# Mutating an antibody Fv against a TIGR01244 family phosphatase

The target is a TIGR01244 family phosphatase from Hyphomicrobiales.

Target sequence: MTTGVDRGLPADMREIGESFAVSGQISLAHVRAIADAGFSVIICNRPDGEAPDQPGAAQIETEARRLGLAFHYIPVFHSGLTSENVEATRRAVSQADGPIFAYCRSGARSSNLHALTMS

Starting Fv, with heavy (HC) and light (LC) chains each numbered sequentially: VH: EVQLVESGGALVQPGRSLRLSCAASGFDLEDHRMHWVRQAPGKGLEWVSGIYGDNVFGGYADSVKGRFTISRDNAKNSLYLQVNSLRAEDTALYYCVKPHPRRDKPIDEEENFAYWGQGTLVTVSS VL: DIVMTQFPLSLPVTPGEPASISCRSSQSLLQVFGYTFFDWYLQKPGQSPQLLIYLGSNRASGVPDRFSGSGSGTDFTLKISRVEAEDVGVYYCMQDIRSLTFGQGTRLEIK

All structures and binding effects described here were computed, not measured.

## Round 1

HC N55S with HC E111I was a predicted setback relative to the starting baseline. HC N55 had hydrogen-bonded to target R65 and the L69 backbone. The shorter serine bonded to the R65 backbone and lay against G68, but lost the L69 bond. HC 111 made no lasting contact as either residue, so the cause remained unclear.

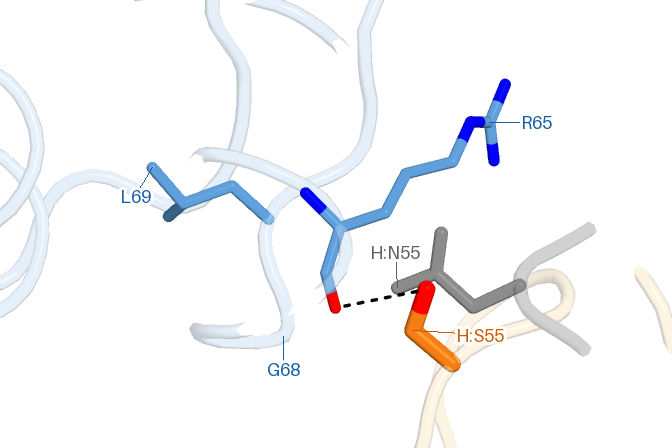
HC N55S near target R65, G68 and L69, with the old side chain in gray, the new one in orange and target residues in blue. Dashes in these pictures mark polar contacts in a single prediction; some don't hold up in repeat predictions, and the text doesn't count them.

## Round 2

Introducing HC H32R, HC N55S and LC Q31R improved predicted binding, and this became the baseline. LC R31 gave up glutamine's hydrogen bond to target R7, but lay along V5, A37 and G38 and bonded to the D36 backbone. The pose shifted, and LC V32 gained a backbone bond to target A37.

HC R32 only grazed target S94 and Q95, while HC S55 bonded to the R65 backbone as in round 1. A better-seated CDR-L1 plausibly helped, though no mutation was tested alone.

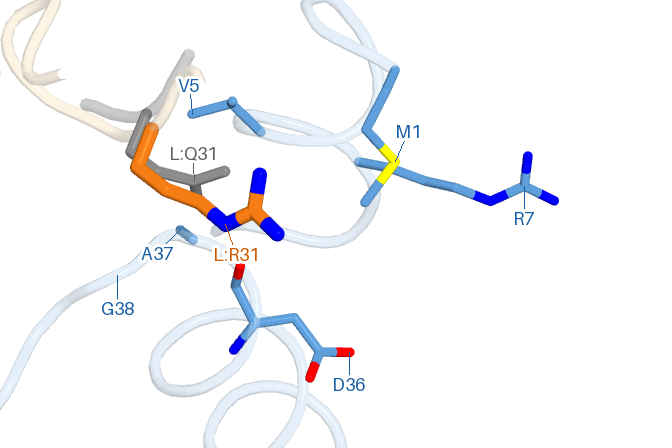
LC Q31R beside target V5, R7, D36, A37 and G38.

## Round 3

HC R33Y, HC P101Y and LC F33A together were predicted to be far worse than the baseline, with no reliable pose. HC R33 had formed a salt bridge with target D97, against which HC P101 also rested. LC F33 had covered target E15, S19, F20, A21, F39 and P99. Losing the charge pair, crowding D97 or removing the ring could each have hurt.

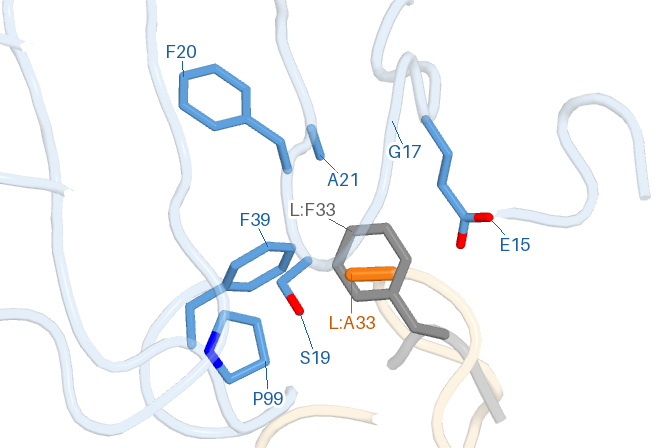
LC F33A with target E15, S19, F20, F39 and P99.

## Round 4

The pairing of HC R33M and LC R31L sharply impaired modelled binding. Methionine still touched target D97 but could not form the salt bridge. LC L31 kept only target A37, losing V5, G38 and the D36 backbone bond. Hydrophobic side chains apparently could not replace arginine's reach and polar tip at one or both sites.

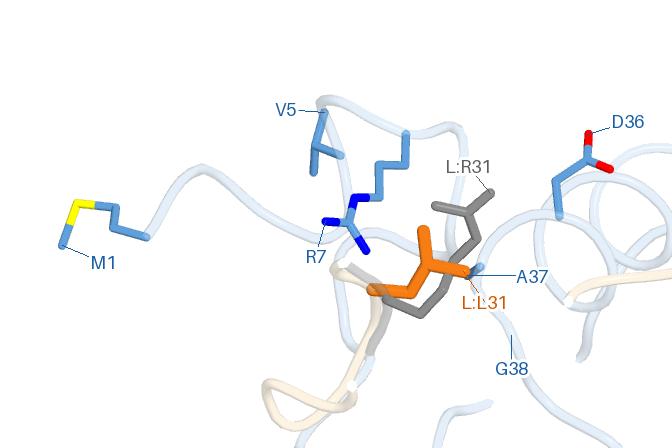
LC R31L near target V5, D36, A37 and G38.

## Round 5

Carrying HC R103Q, LC R31I and LC F33D, the predicted complex appeared far less stable than the baseline and had no dependable pose. HC R103 had hydrogen-bonded to the backbone of target V93 and A96, and LC R31 to that of D36. LC D33 would also have put a negative charge near target E15 and the nonpolar F39 and P99, probably a poor match.

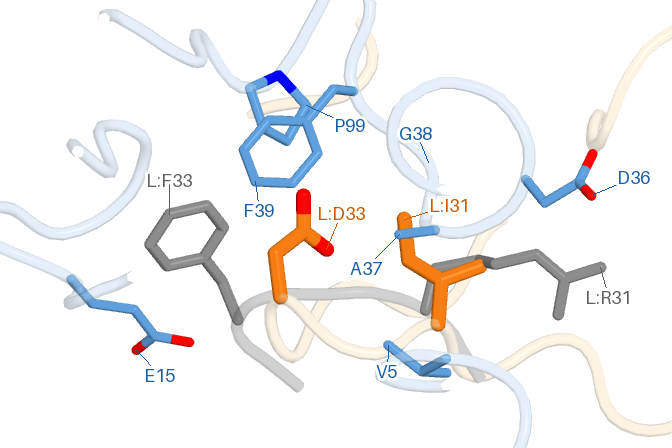
LC F33D and LC R31I laid onto the earlier design's pose, near target E15, D36, A37, F39 and P99.

## Round 6

With HC D31R, LC F33L and LC F37G, predicted affinity fell steeply, and no trustworthy pose emerged. HC D31 had only brushed target Q95, whereas LC F33 had filled the patch around target F39 and LC F37 had covered G38. Removing both rings seemed the likelier cause.

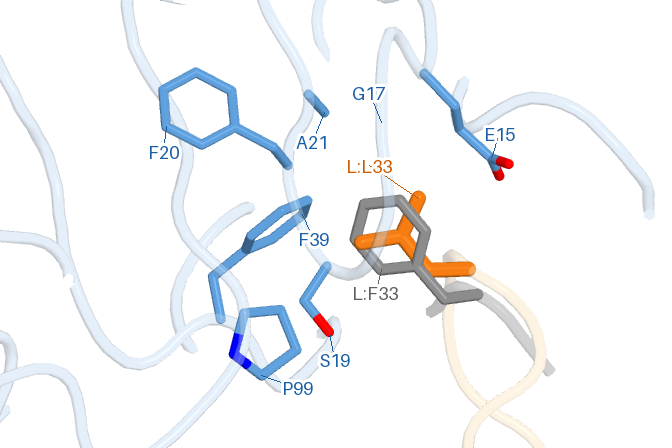
LC F33L with target E15, F20, F39 and P99.

## Round 7

HC Y52F with LC Y35N was a neutral change in the predictions, and the baseline stayed. Without its hydroxyl, HC F52 left target D97 and lay on G68, L69 and A70. LC N35 lost the hydrogen bond to target S19 and most of its contact with P99. A new salt bridge between HC D31 and target R65 may have offset these losses.

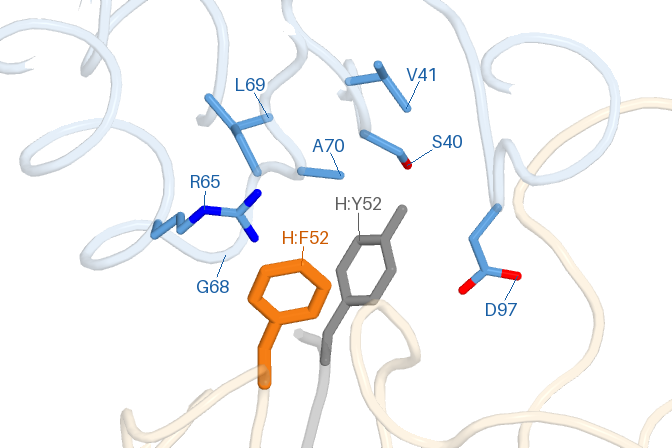
HC Y52F near target G68, L69, A70 and D97.

## Round 8

When HC D108S and LC F33L were introduced, predicted binding weakened greatly. HC 108 had no stable contact before or after. LC L33 kept target E15, S19 and P99 and added a backbone bond to E15, but no longer reached F20, A21 or F39. This suggested that the patch needed a broad ring, although an indirect effect of HC D108S remained possible.

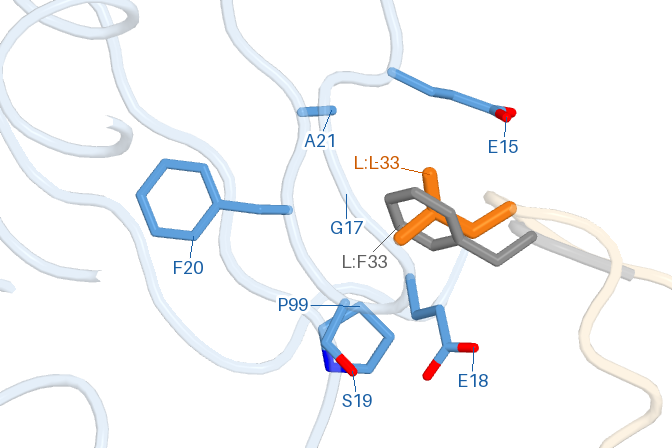
LC F33L beside target E15, S19, F20, A21 and P99.

## Round 9

Against the baseline, HC Y52F plus LC S28M came out far worse in the predictions. HC F52 retained only target G68. LC M28 engaged target R7, but the pose shifted and LC R31 lost target D36, A37 and G38. Since HC Y52F had been tolerated in round 7, I suspected that the methionine had unseated CDR-L1.

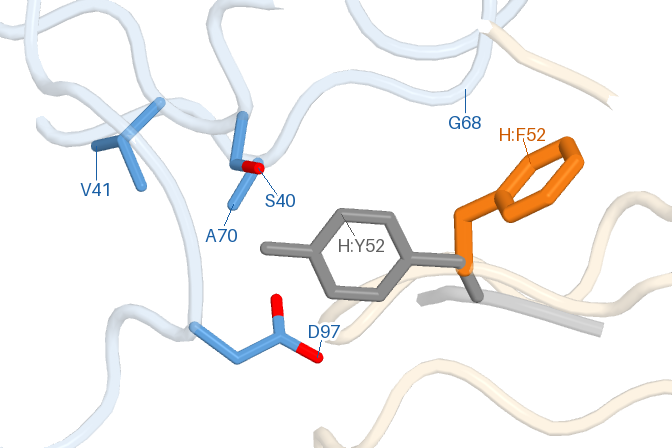
HC Y52F with target G68, A70 and D97.

## Round 10

The combination of HC I107L, LC Y35L and LC R98G left modelled binding about the same and was not kept. HC L107 lost contact with target S94, and LC G98 lost arginine's bond to the target L67 backbone. LC L35 still rested on target P99 but could not bond to S19. As in round 7, that hydrogen bond looked dispensable.

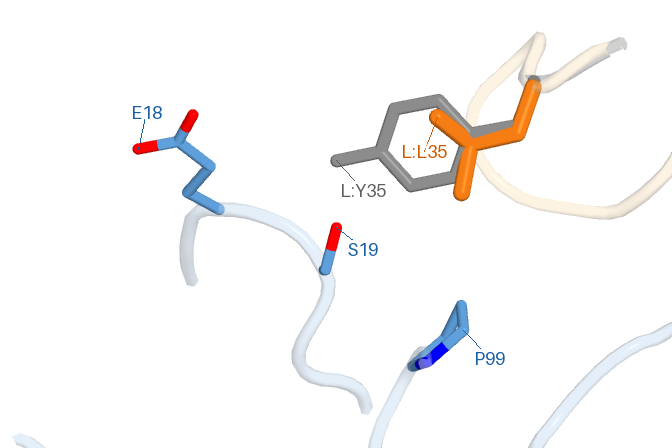
LC Y35L near target E18, S19 and P99.

## Round 11

Carrying HC R32T, HC R103Q and LC F37H, the modelled complex appeared less stable than the baseline. HC Q103 kept the backbone bond to target A96 but lost the one to V93, probably for lack of reach. HC T32 made no lasting contact, and LC H37 only skimmed target G38. Any of these losses could have contributed.

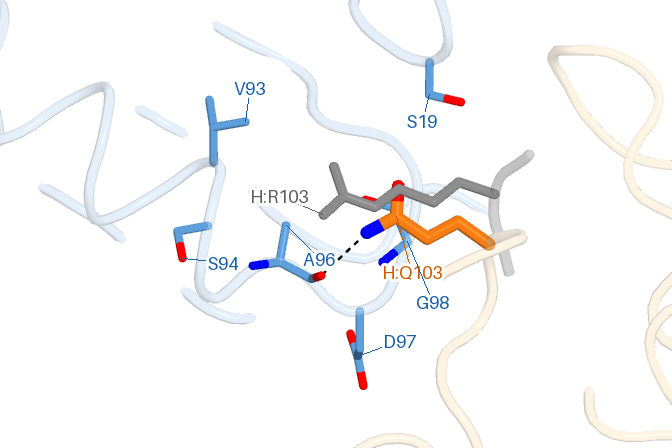
HC R103Q beside target V93, A96, D97 and G98.

## Round 12

With HC R32Y, HC Y52H and HC R103L, predicted affinity was much lower. HC L103 lay on target D97, G98 and P99, but its side chain could not donate hydrogen bonds to the V93 and A96 backbone. HC H52 gained a bond to the target G68 backbone, while HC Y32 hardly met D97. The lost arginine bonds were a plausible cause.

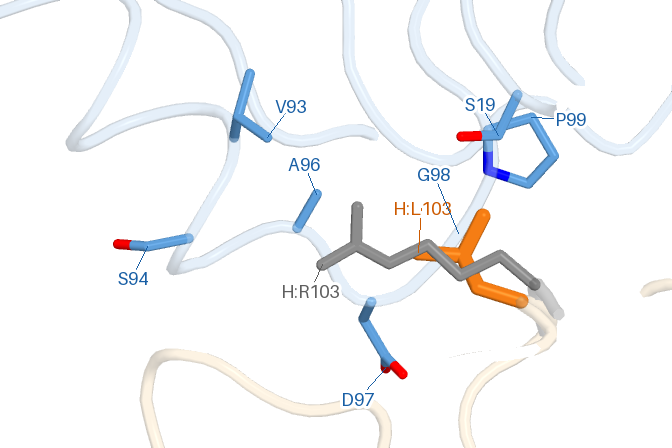
HC R103L with target V93, A96, D97, G98 and P99.

## Round 13

HC D31Y with LC T36N was a predicted improvement and became the baseline. Where aspartate had only brushed target Q95, HC Y31 packed against both Q95 and H72. Its neighbor HC R32 gained a bond to the target S94 backbone, and HC R33 a backbone bond to D97. The ring probably filled unused space, but LC N36, though it made no stable contact, may have helped shape its loop.

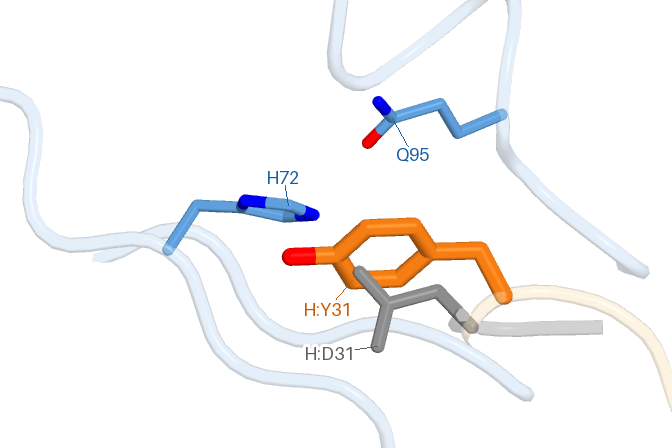
HC D31Y beside target H72 and Q95.

## Round 14

Introducing HC D108A, LC R31D and LC F33Y greatly weakened predicted binding and left no credible pose. HC D108 had made no lasting contact. LC R31 had lain on target A37 and G38, and reversing its charge near D36 may have caused repulsion. LC Y33 kept a ring, but its hydroxyl may have fitted poorly near target F20 and F39.

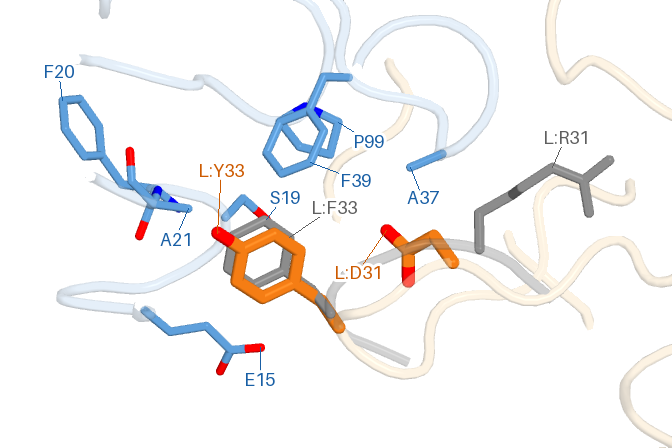
LC F33Y and LC R31D near target E15, F20, A37, F39 and P99.

## Round 15

LC F33R, LC Y35W and LC F37Y were predicted to be far worse than the baseline. LC R33 formed a salt bridge with target E15 and bonded to the G17 backbone, but abandoned F20, F39 and P99. LC W35 kept target P99 and lost S19, while LC Y37 added a bond to the G38 backbone. The new polar contacts apparently did not repay the lost packing.

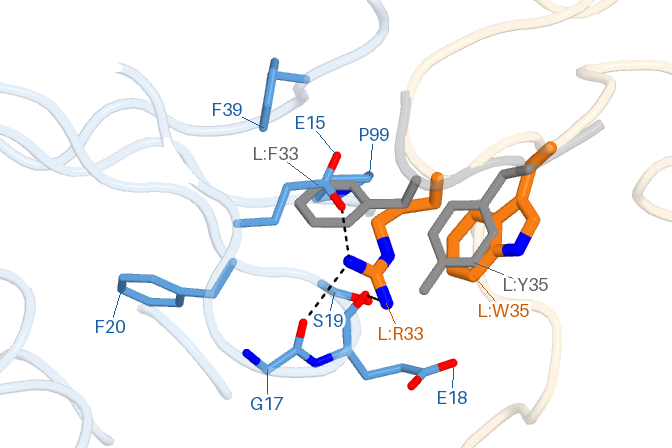
LC F33R and LC Y35W with target E15, G17, S19, F39 and P99.

## Round 16

The set of HC R102K, LC L30E and LC R98I impaired modelled binding. HC K102 kept its backbone bond to target D97 but traded the S40 hydrogen bond for one to the G38 backbone. LC E30 only grazed target R7, and LC I98 settled on A35 and D36. The pose shifted and HC R32 lost target S94 and Q95, which may have outweighed the gains.

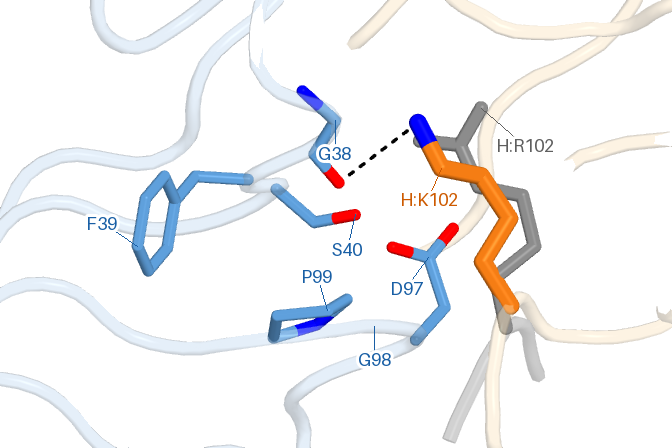
HC R102K near target G38, S40 and D97.

## Round 17

Carrying HC R103K and LC F33I, the predicted complex appeared far less stable than the baseline. HC K103 bonded to the backbone of target A96 instead of V93, so charge alone did not reproduce arginine's contacts. The branched LC I33 kept target F39 and P99 but moved toward A37 and G38, leaving E15, S19 and F20. Again, incomplete coverage of this patch was a likely contributor.

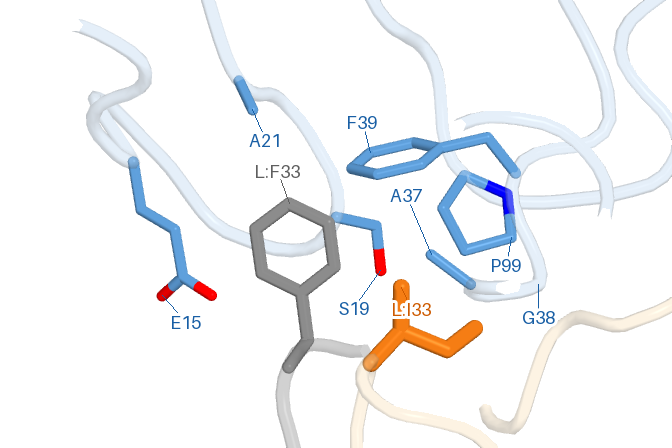
LC F33I with target E15, S19, A37, G38, F39 and P99.

## What this target wants from a binder

The best design came from round 13 and was predicted to bind far better than the start, with a confidently modelled interface. It carried HC D31Y, HC H32R, HC N55S, LC Q31R and LC T36N.

Final sequences: VH: EVQLVESGGALVQPGRSLRLSCAASGFDLEYRRMHWVRQAPGKGLEWVSGIYGDSVFGGYADSVKGRFTISRDNAKNSLYLQVNSLRAEDTALYYCVKPHPRRDKPIDEEENFAYWGQGTLVTVSS VL: DIVMTQFPLSLPVTPGEPASISCRSSQSLLRVFGYNFFDWYLQKPGQSPQLLIYLGSNRASGVPDRFSGSGSGTDFTLKISRVEAEDVGVYYCMQDIRSLTFGQGTRLEIK

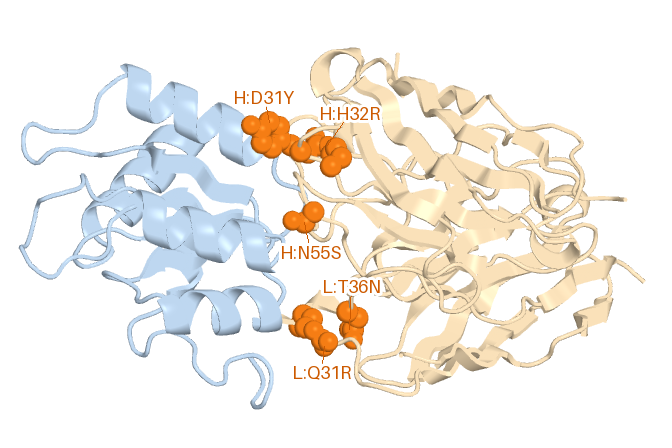
The final complex, with the target in pale blue, the binder in pale orange and side chains that differ from the start as orange spheres.

The predictions favored phenylalanine at LC 33, spanning target E15, S19, F20, F39 and P99. Every variant replacing it fared far worse, though each also carried other mutations. Nearby, they favored LC R31, V32 and F37 seated around target A37 and G38.

Along target V93 to G98, they favored arginines: HC R33 for the D97 salt bridge, HC R103 and R32 for backbone hydrogen bonds, and HC R102 for bonding to S40 beside D97. An aromatic ring at HC 31 suited target H72 and Q95. HC 52, LC 35 and LC 98 looked more tolerant, each having changed in a neutral variant.

The predictions argued against shrinking LC F33 or making it polar, swapping those arginines for hydrophobic or shorter side chains, and adding contacts that pull CDR-L1 away from target A37 and G38.